User: What is the target, and where does the binder sit on it?

Reply: It is a Bet v I/major latex protein domain-containing protein from the gourd family, Cucurbitaceae. The site combines a long helix near its C-terminus with nearby strands and loops. All structures and binding effects here come from computed models of the complex, not from measurement.

User: Here is the target: MGVFTYENEVTSVVPPAKLFKAFILDADNLYSKIIPSHPQTEIVEGNGGPGTIKKITFSHGGELKTIAHRLDVVDEASLTYKYTVLEGDLISETIDQIVKEIKVTEGPDGGSILKSTSVYHTKGDNQLDEGKLKIGEEKGLALLKAAEAYLLANPAEYN

And the starting 64-residue minibinder: MTVKELKEKIKELGSDEEKSELILEYMRENPNLTSKDQAELIKLYAVYEYGLDPDDFAYLLEFQ

The two are predicted to dock like this:
Amino acid sequence: MGVFTYENEVTSVVPPAKLFKAFILDADNLYSKIIPSHPQTEIVEGNGGPGTIKKITFSHGGELKTIAHRLDVVDEASLTYKYTVLEGDLISETIDQIVKEIKVTEGPDGGSILKSTSVYHTKGDNQLDEGKLKIGEEKGLALLKAAEAYLLANPAEYN
Amino acid sequence: MTVKELKEKIKELGSDEEKSELILEYMRENPNLTSKDQAELIKLYAVYEYGLDPDDFAYLLEFQ
Repeated sequence: MGVFTYENEVTSVVPPAKLFKAFILDADNLYSKIIPSHPQTEIVEGNGGPGTIKKITFSHGGELKTIAHRLDVVDEASLTYKYTVLEGDLISETIDQIVKEIKVTEGPDGGSILKSTSVYHTKGDNQLDEGKLKIGEEKGLALLKAAEAYLLANPAEYN
Repeated sequence: MTVKELKEKIKELGSDEEKSELILEYMRENPNLTSKDQAELIKLYAVYEYGLDPDDFAYLLEFQ
């Protein structure tokens, strides 16, 4: 059993409060606008605050896939968001859970710095393909860049 | 300039940074694009800005 941590930062021209509202707080609606397969989100427990469990269903490679997140921290005042991945393709015989923390701070020129921290908890003595996961974590931040492009095309939203 | 003309102009640029900057500038100057055009430009921007394979866009949810 092991614990592996990946940290990434991404900058954006979008101001912190706007980025947090759109990409973090309204992520479910935003993903439906920027991901061609139109993912669907269902709240299966809770009301959107800490303790909420969401299931996200999407299509990839011709297969219908489901992930489940439990929200742990939802704090608009500190622009901090933390959740635990309970189900998904990454949750397997080797990976027990993934805890993600996202914090948005002010960057230069009125933009934002988004810091993402992912903690992987492994099952038993199974080895983790750390190189593949690192690449996936780095590429995952591209959804922020897609969100940025959407917000620039829709400047009246999330103000 | 149209989205089709933008895509042709992008082909003439030498670097991914120039391409992503042009797409971003275009979106800033052309709010209220159609949903189809907006989705296409968002994917192109993410490709040049971050090196994303467009066919894996939905799979990235596993890393969010």

Each candidate is made from, and compared with, the best design so far, the incumbent. What does Y50→F in binder helix 3 do?

Reply: It is predicted to be neutral, so the incumbent stays. Without the hydroxyl, the ring still rests on target A142 and K145 but loses L141, apparently at little cost in this design.

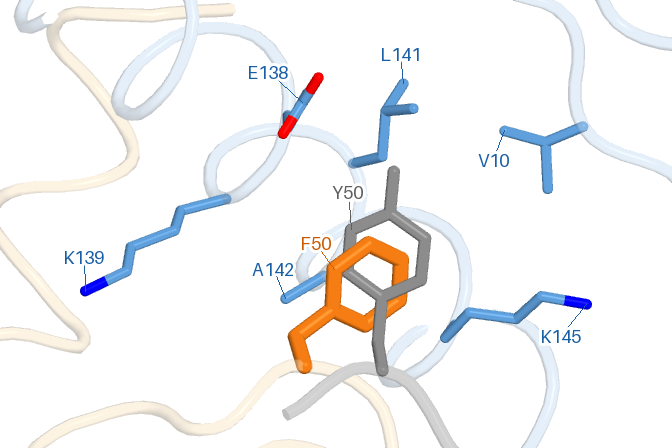
Y50→F near target L141, A142 and K145, with the old side chain gray, the new one orange and target residues blue. Throughout, dashed lines are the polar contacts of just the one model drawn; only those that persist from model to model count as bonds in the text.

User: What about L60→I in helix 4?

Reply: This mutation is predicted to be deleterious. Leucine lies against target K139, G140 and L143, whereas the isoleucine candidate cannot be placed reliably. Branching nearer the backbone may fit poorly against the target helix.

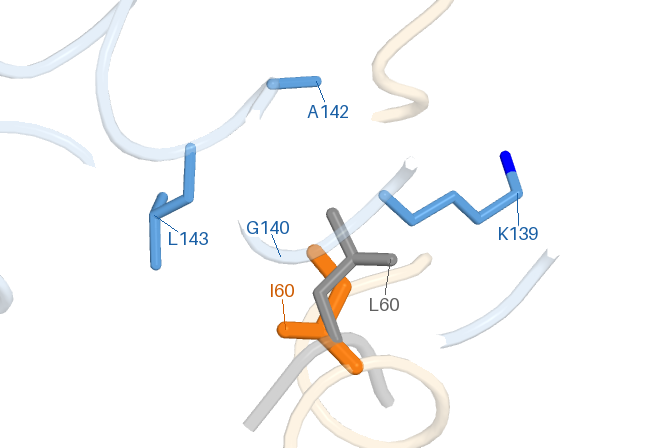
L60→I beside target K139, G140 and L143.

User: And the same swap next door, L61→I?

Reply: The prediction is neutral, and leucine is retained. Isoleucine keeps target Y31, P39 and F58 and trades I35 for I67, while binder R28 leaves target L152. This hydrophobic patch seems to accept either shape.

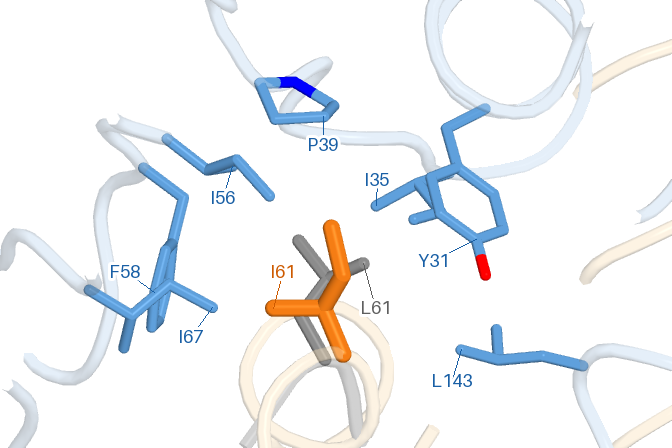
L61→I among target Y31, I35, P39, F58 and I67.

User: How does I42→K in helix 3 fare?

Reply: It is predicted to be strongly deleterious. Isoleucine packs against target A146 and Y150, and lysine yields no dependable pose. A charge is probably unwelcome on that nonpolar surface.

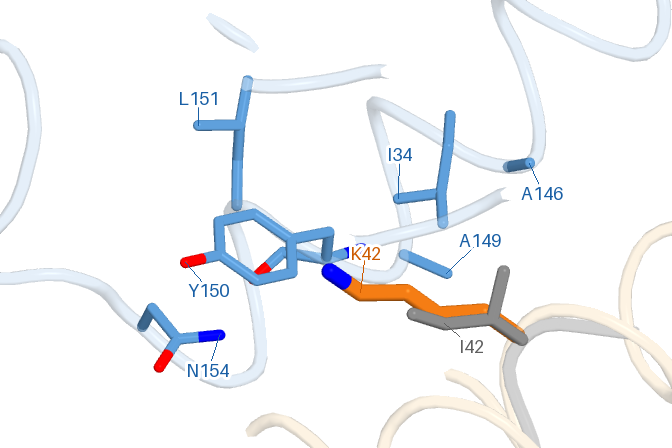
I42→K laid onto the earlier design's pose, near target A146 and Y150.

User: And I42→V?

Reply: Valine is predicted to be deleterious, though less so. Its placement is also uncertain. It is nonpolar but one carbon smaller, so it may underfill the space by target A146 and Y150.

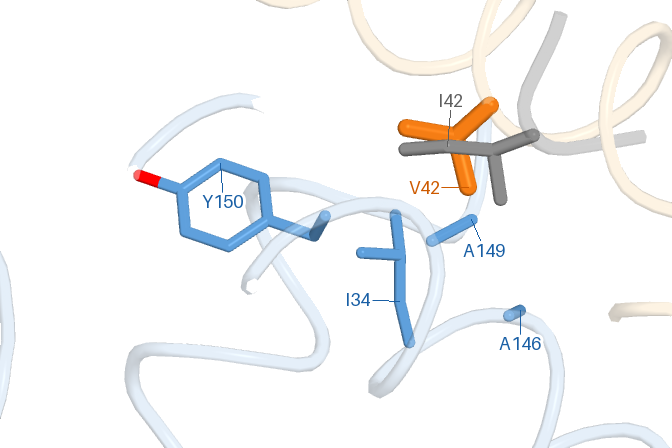
I42→V near target I34, A146, A149 and Y150.

User: What happens with D56→G, in the loop before helix 4?

Reply: This candidate is predicted to be strongly beneficial and becomes the incumbent. Aspartate hydrogen-bonds to target H60, which glycine only grazes. Elsewhere, binder Y59 gains contact with target K65 and a hydrogen bond to target D89, and binder A39 reaches target P36. Binder M27 and R28 lose target A149 and L152, respectively. Glycine's flexibility may let helix 4 settle better.

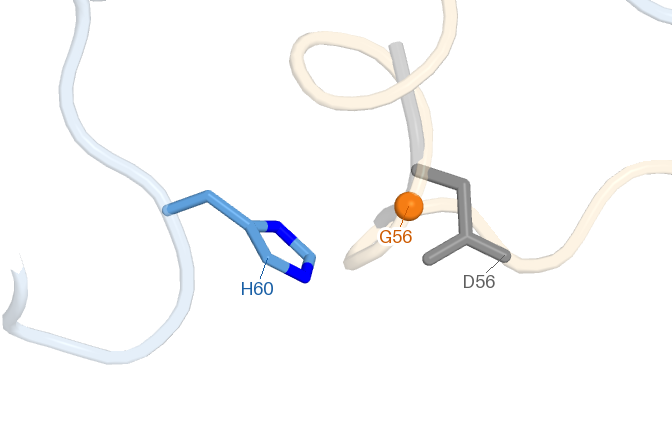
D56→G beside target H60.

User: With G56 carried forward, what does L60→F do?

Reply: It is predicted to be strongly deleterious. Phenylalanine meets the same target K139, G140 and L143, but the binder shifts. Its K43 gains target S32, K33 and I34, while its Q38 loses target Y150 and N154 and its L24 loses target A149. The larger ring probably levers the binder out of position.

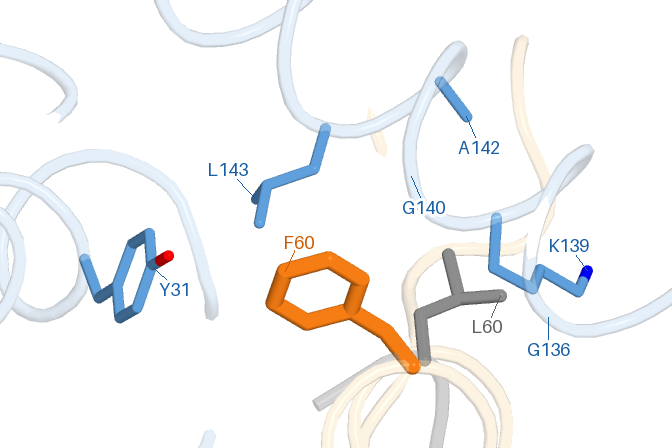
L60→F near target G136, K139, G140 and L143.

User: What about Q64→Y at the binder's C-terminus?

Reply: A strongly deleterious effect is predicted. Tyrosine adds packing with target F23 and I102, but hydrogen bonds to target H69 and the backbone of target G140 vanish. So do those from binder Q38 to target N154 and from the binder G51 backbone to target K139. The extra packing apparently cannot replace these polar links.

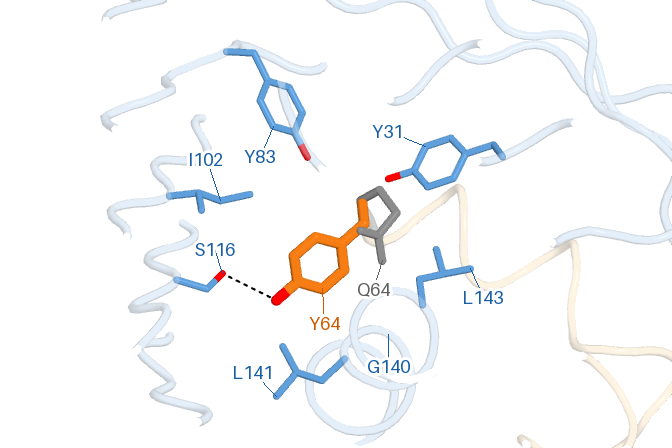
Q64→Y among target Y83, I102, G140 and L143.

User: And L52→W, in the loop after helix 3?

Reply: It too is predicted to be strongly deleterious. Leucine touches target K139 and A142, and tryptophan keeps only K139. Binder Y45 also loses target K145, and binder F57 loses target P36, suggesting that the bulk disturbs both flanking helices.

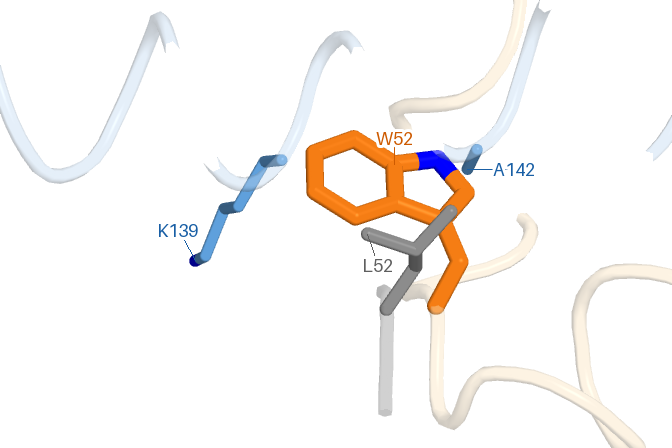
L52→W beside target K139 and A142.

User: How does E62→I in helix 4 fare?

Reply: The prediction is strongly deleterious. Isoleucine removes a negative charge near target D89, keeps target F58 and I67, and trades target G88 for L90. However, it cannot make glutamate's hydrogen bond to the D89 backbone, and binder G51 and Y59 lose target K139 and K65, respectively. Those links may outweigh any relief of repulsion.

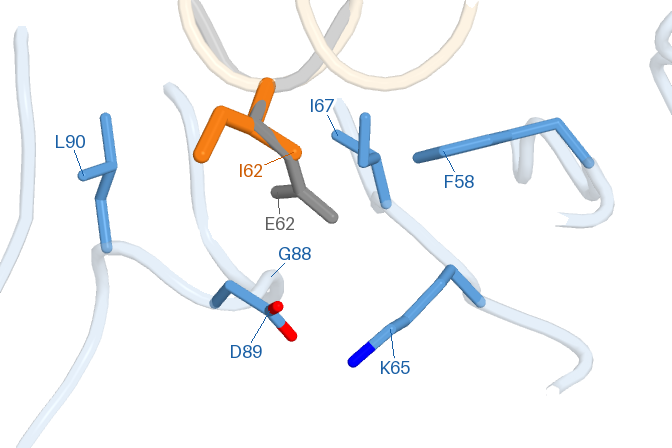
E62→I among target F58, I67, D89 and L90.

User: What does Q64→M do?

Reply: It is predicted to be deleterious. Methionine keeps target L143 and the backbone hydrogen bond to target Y83, and adds target F23. Like tyrosine, it gives up the bonds to target H69 and G140, which again points to a need for glutamine's polar tip.

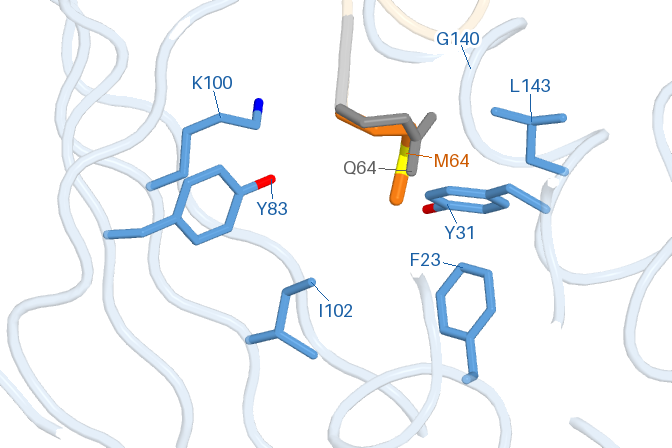
Q64→M among target F23, Y83, G140 and L143.

User: And D55→T, in the loop before helix 4?

Reply: This is predicted to be strongly deleterious. Aspartate hardly reaches target H60, yet threonine leaves the binder without a trustworthy pose. The contacts do not explain it.

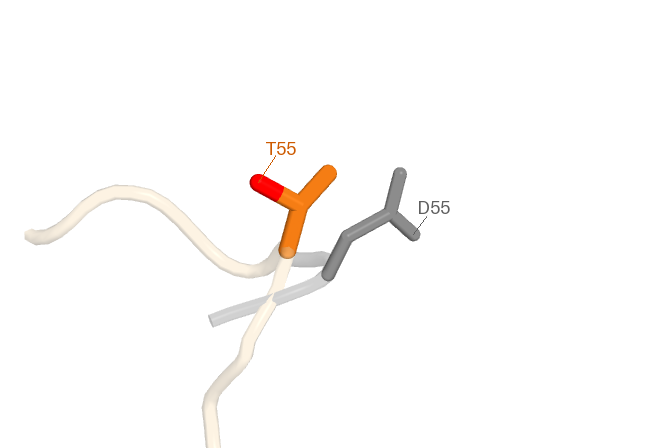
D55→T, with no target residue close enough to draw.

User: What about L52→E?

Reply: Glutamate is predicted to be strongly deleterious. Leucine's packing on target K139 and A142 goes, with nothing steady in its place. The binder shifts, its F57 gaining target A142 while its Q38, A39 and Y45 lose packing contacts. Together with tryptophan, this suggests a preference for a medium-sized nonpolar side chain.

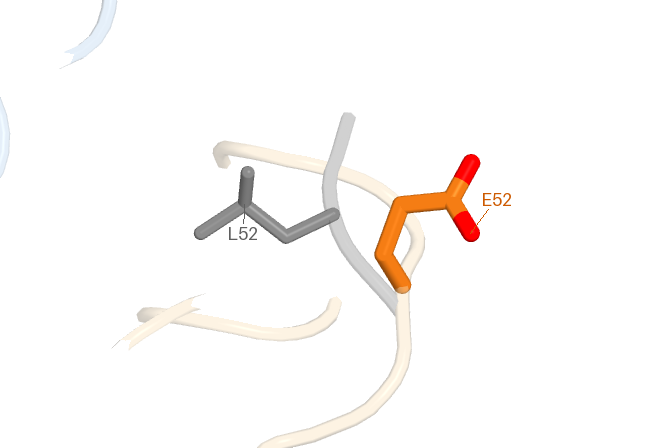
L52→E with the old binder laid onto the new pose and no target residue close enough to draw.

User: How does Q38→Y in helix 3 fare?

Reply: It is predicted to be strongly deleterious. Tyrosine preserves both the packing on target Y150 and the hydrogen bond to target N154. The losses are distant: binder Y45, Y50 and G51 let go of target K145, L141 and K139, respectively. Accommodating the ring may nudge the helix's far end.

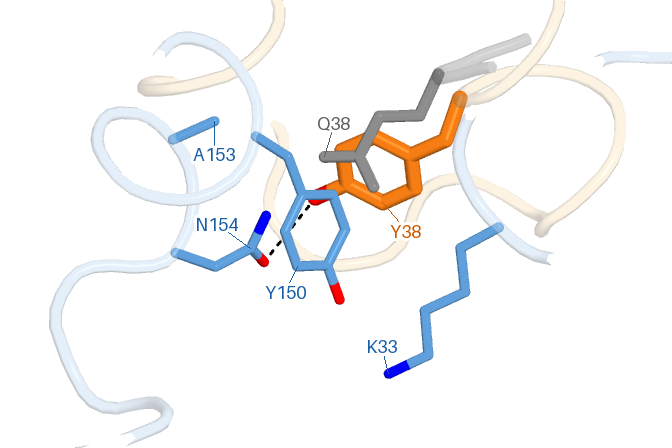
Q38→Y near target Y150, A153 and N154.

User: And M27→I in helix 2?

Reply: The mutation is predicted to be beneficial and joins G56 in the incumbent. Methionine only brushes target A149 and A153, whereas isoleucine packs against A153. Binder R28 regains target L152, and binder E40 reaches target P36. A compact, less flexible side chain may seat better on the small alanine.

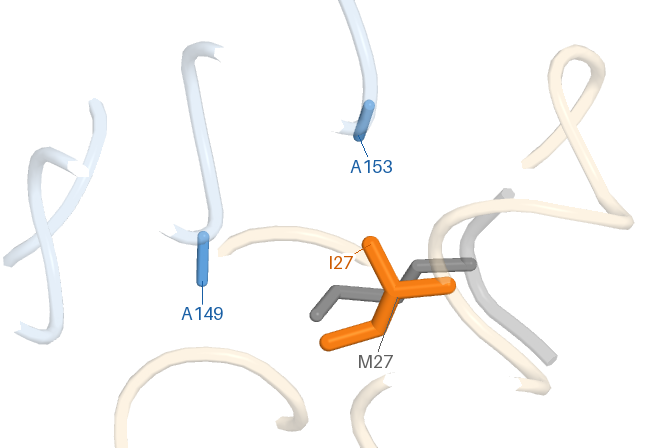
M27→I beside target A149 and A153.

User: What does Y50→F do in this incumbent?

Reply: Here it is predicted to be strongly deleterious. The ring again keeps target A142 and K145 and loses L141. Now, though, the backbones of binder residues 50 and 51 also lose hydrogen bonds to target K139, and binder R28 and F57 lose target L152 and P36, respectively. The starting design lacks those K139 bonds, which may be why the same mutation is neutral there.

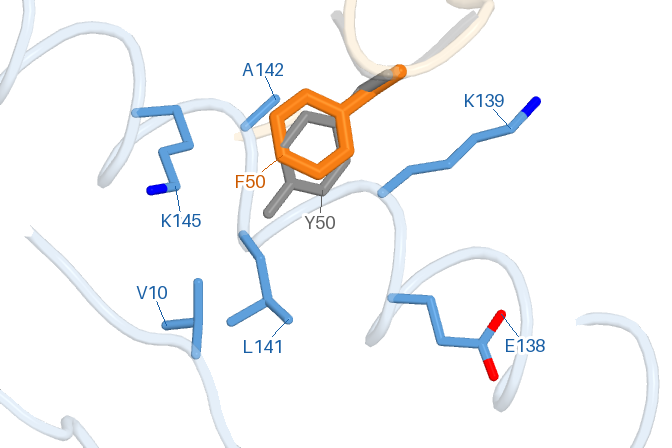
Y50→F near target K139, L141, A142 and K145.

User: And L60→F in this incumbent?

Reply: The prediction is again strongly deleterious. Leucine's fit against target K139, G140 and L143 gives way to an uncertain pose, consistent with too little room for a ring.

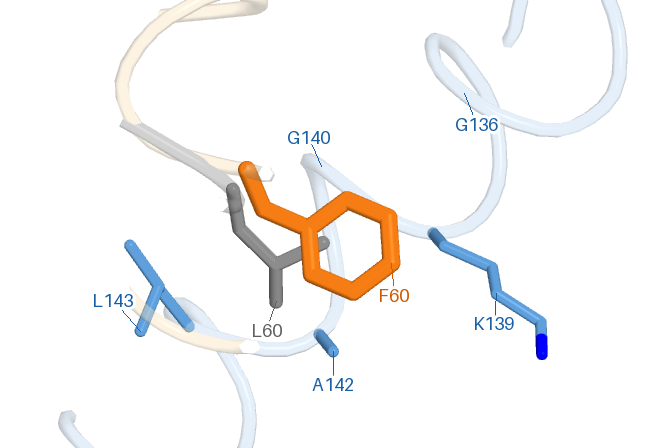
L60→F beside target K139, G140 and L143.

User: What about F57→V in helix 4?

Reply: It is predicted to be strongly deleterious. Phenylalanine spans target I35, P36 and L143, and the valine candidate has no reliable placement. Valine is probably too short to bridge them.

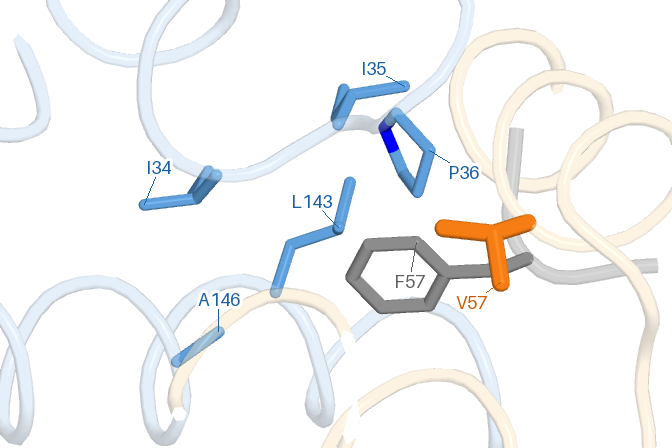
F57→V near target I35, P36 and L143.

User: Which design is best overall?

Reply: The one carrying M27→I/D56→G, which is predicted to be far better than the start and has a confidently modelled interface: MTVKELKEKIKELGSDEEKSELILEYIRENPNLTSKDQAELIKLYAVYEYGLDPDGFAYLLEFQ

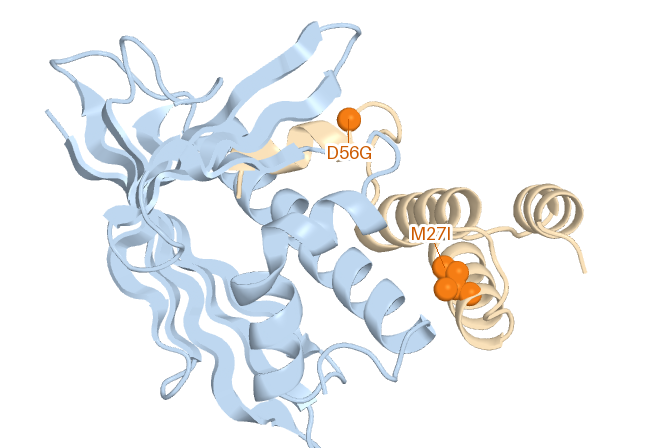
The final complex, with the target pale blue, the binder pale orange and the M27→I/D56→G changes as orange spheres.

User: What does this target want from a binder?

Reply: The predictions favor closely sized nonpolar side chains along the target's long helix: isoleucine at binder 27 and 42, leucine at 52 and 60, and phenylalanine at 57. Binder 61 accepts leucine or isoleucine. They also favor glycine at binder 56 and the hydrogen bonds of binder Q38, E62 and Q64, along with Y50, whose backbone joins G51's in holding target K139. Binder Y59 and F63 add packing and hydrogen bonds, though no candidate tests them.

They disfavor lysine at binder 42, glutamate at 52, smaller side chains at 42 or 57, isoleucine at 60, aromatic rings at 38, 52, 60 or 64, and nonpolar replacements at 62 or 64. They also favor keeping binder D55 over threonine despite its scant contact, and keeping Y50's hydroxyl, which looks dispensable only in the starting design.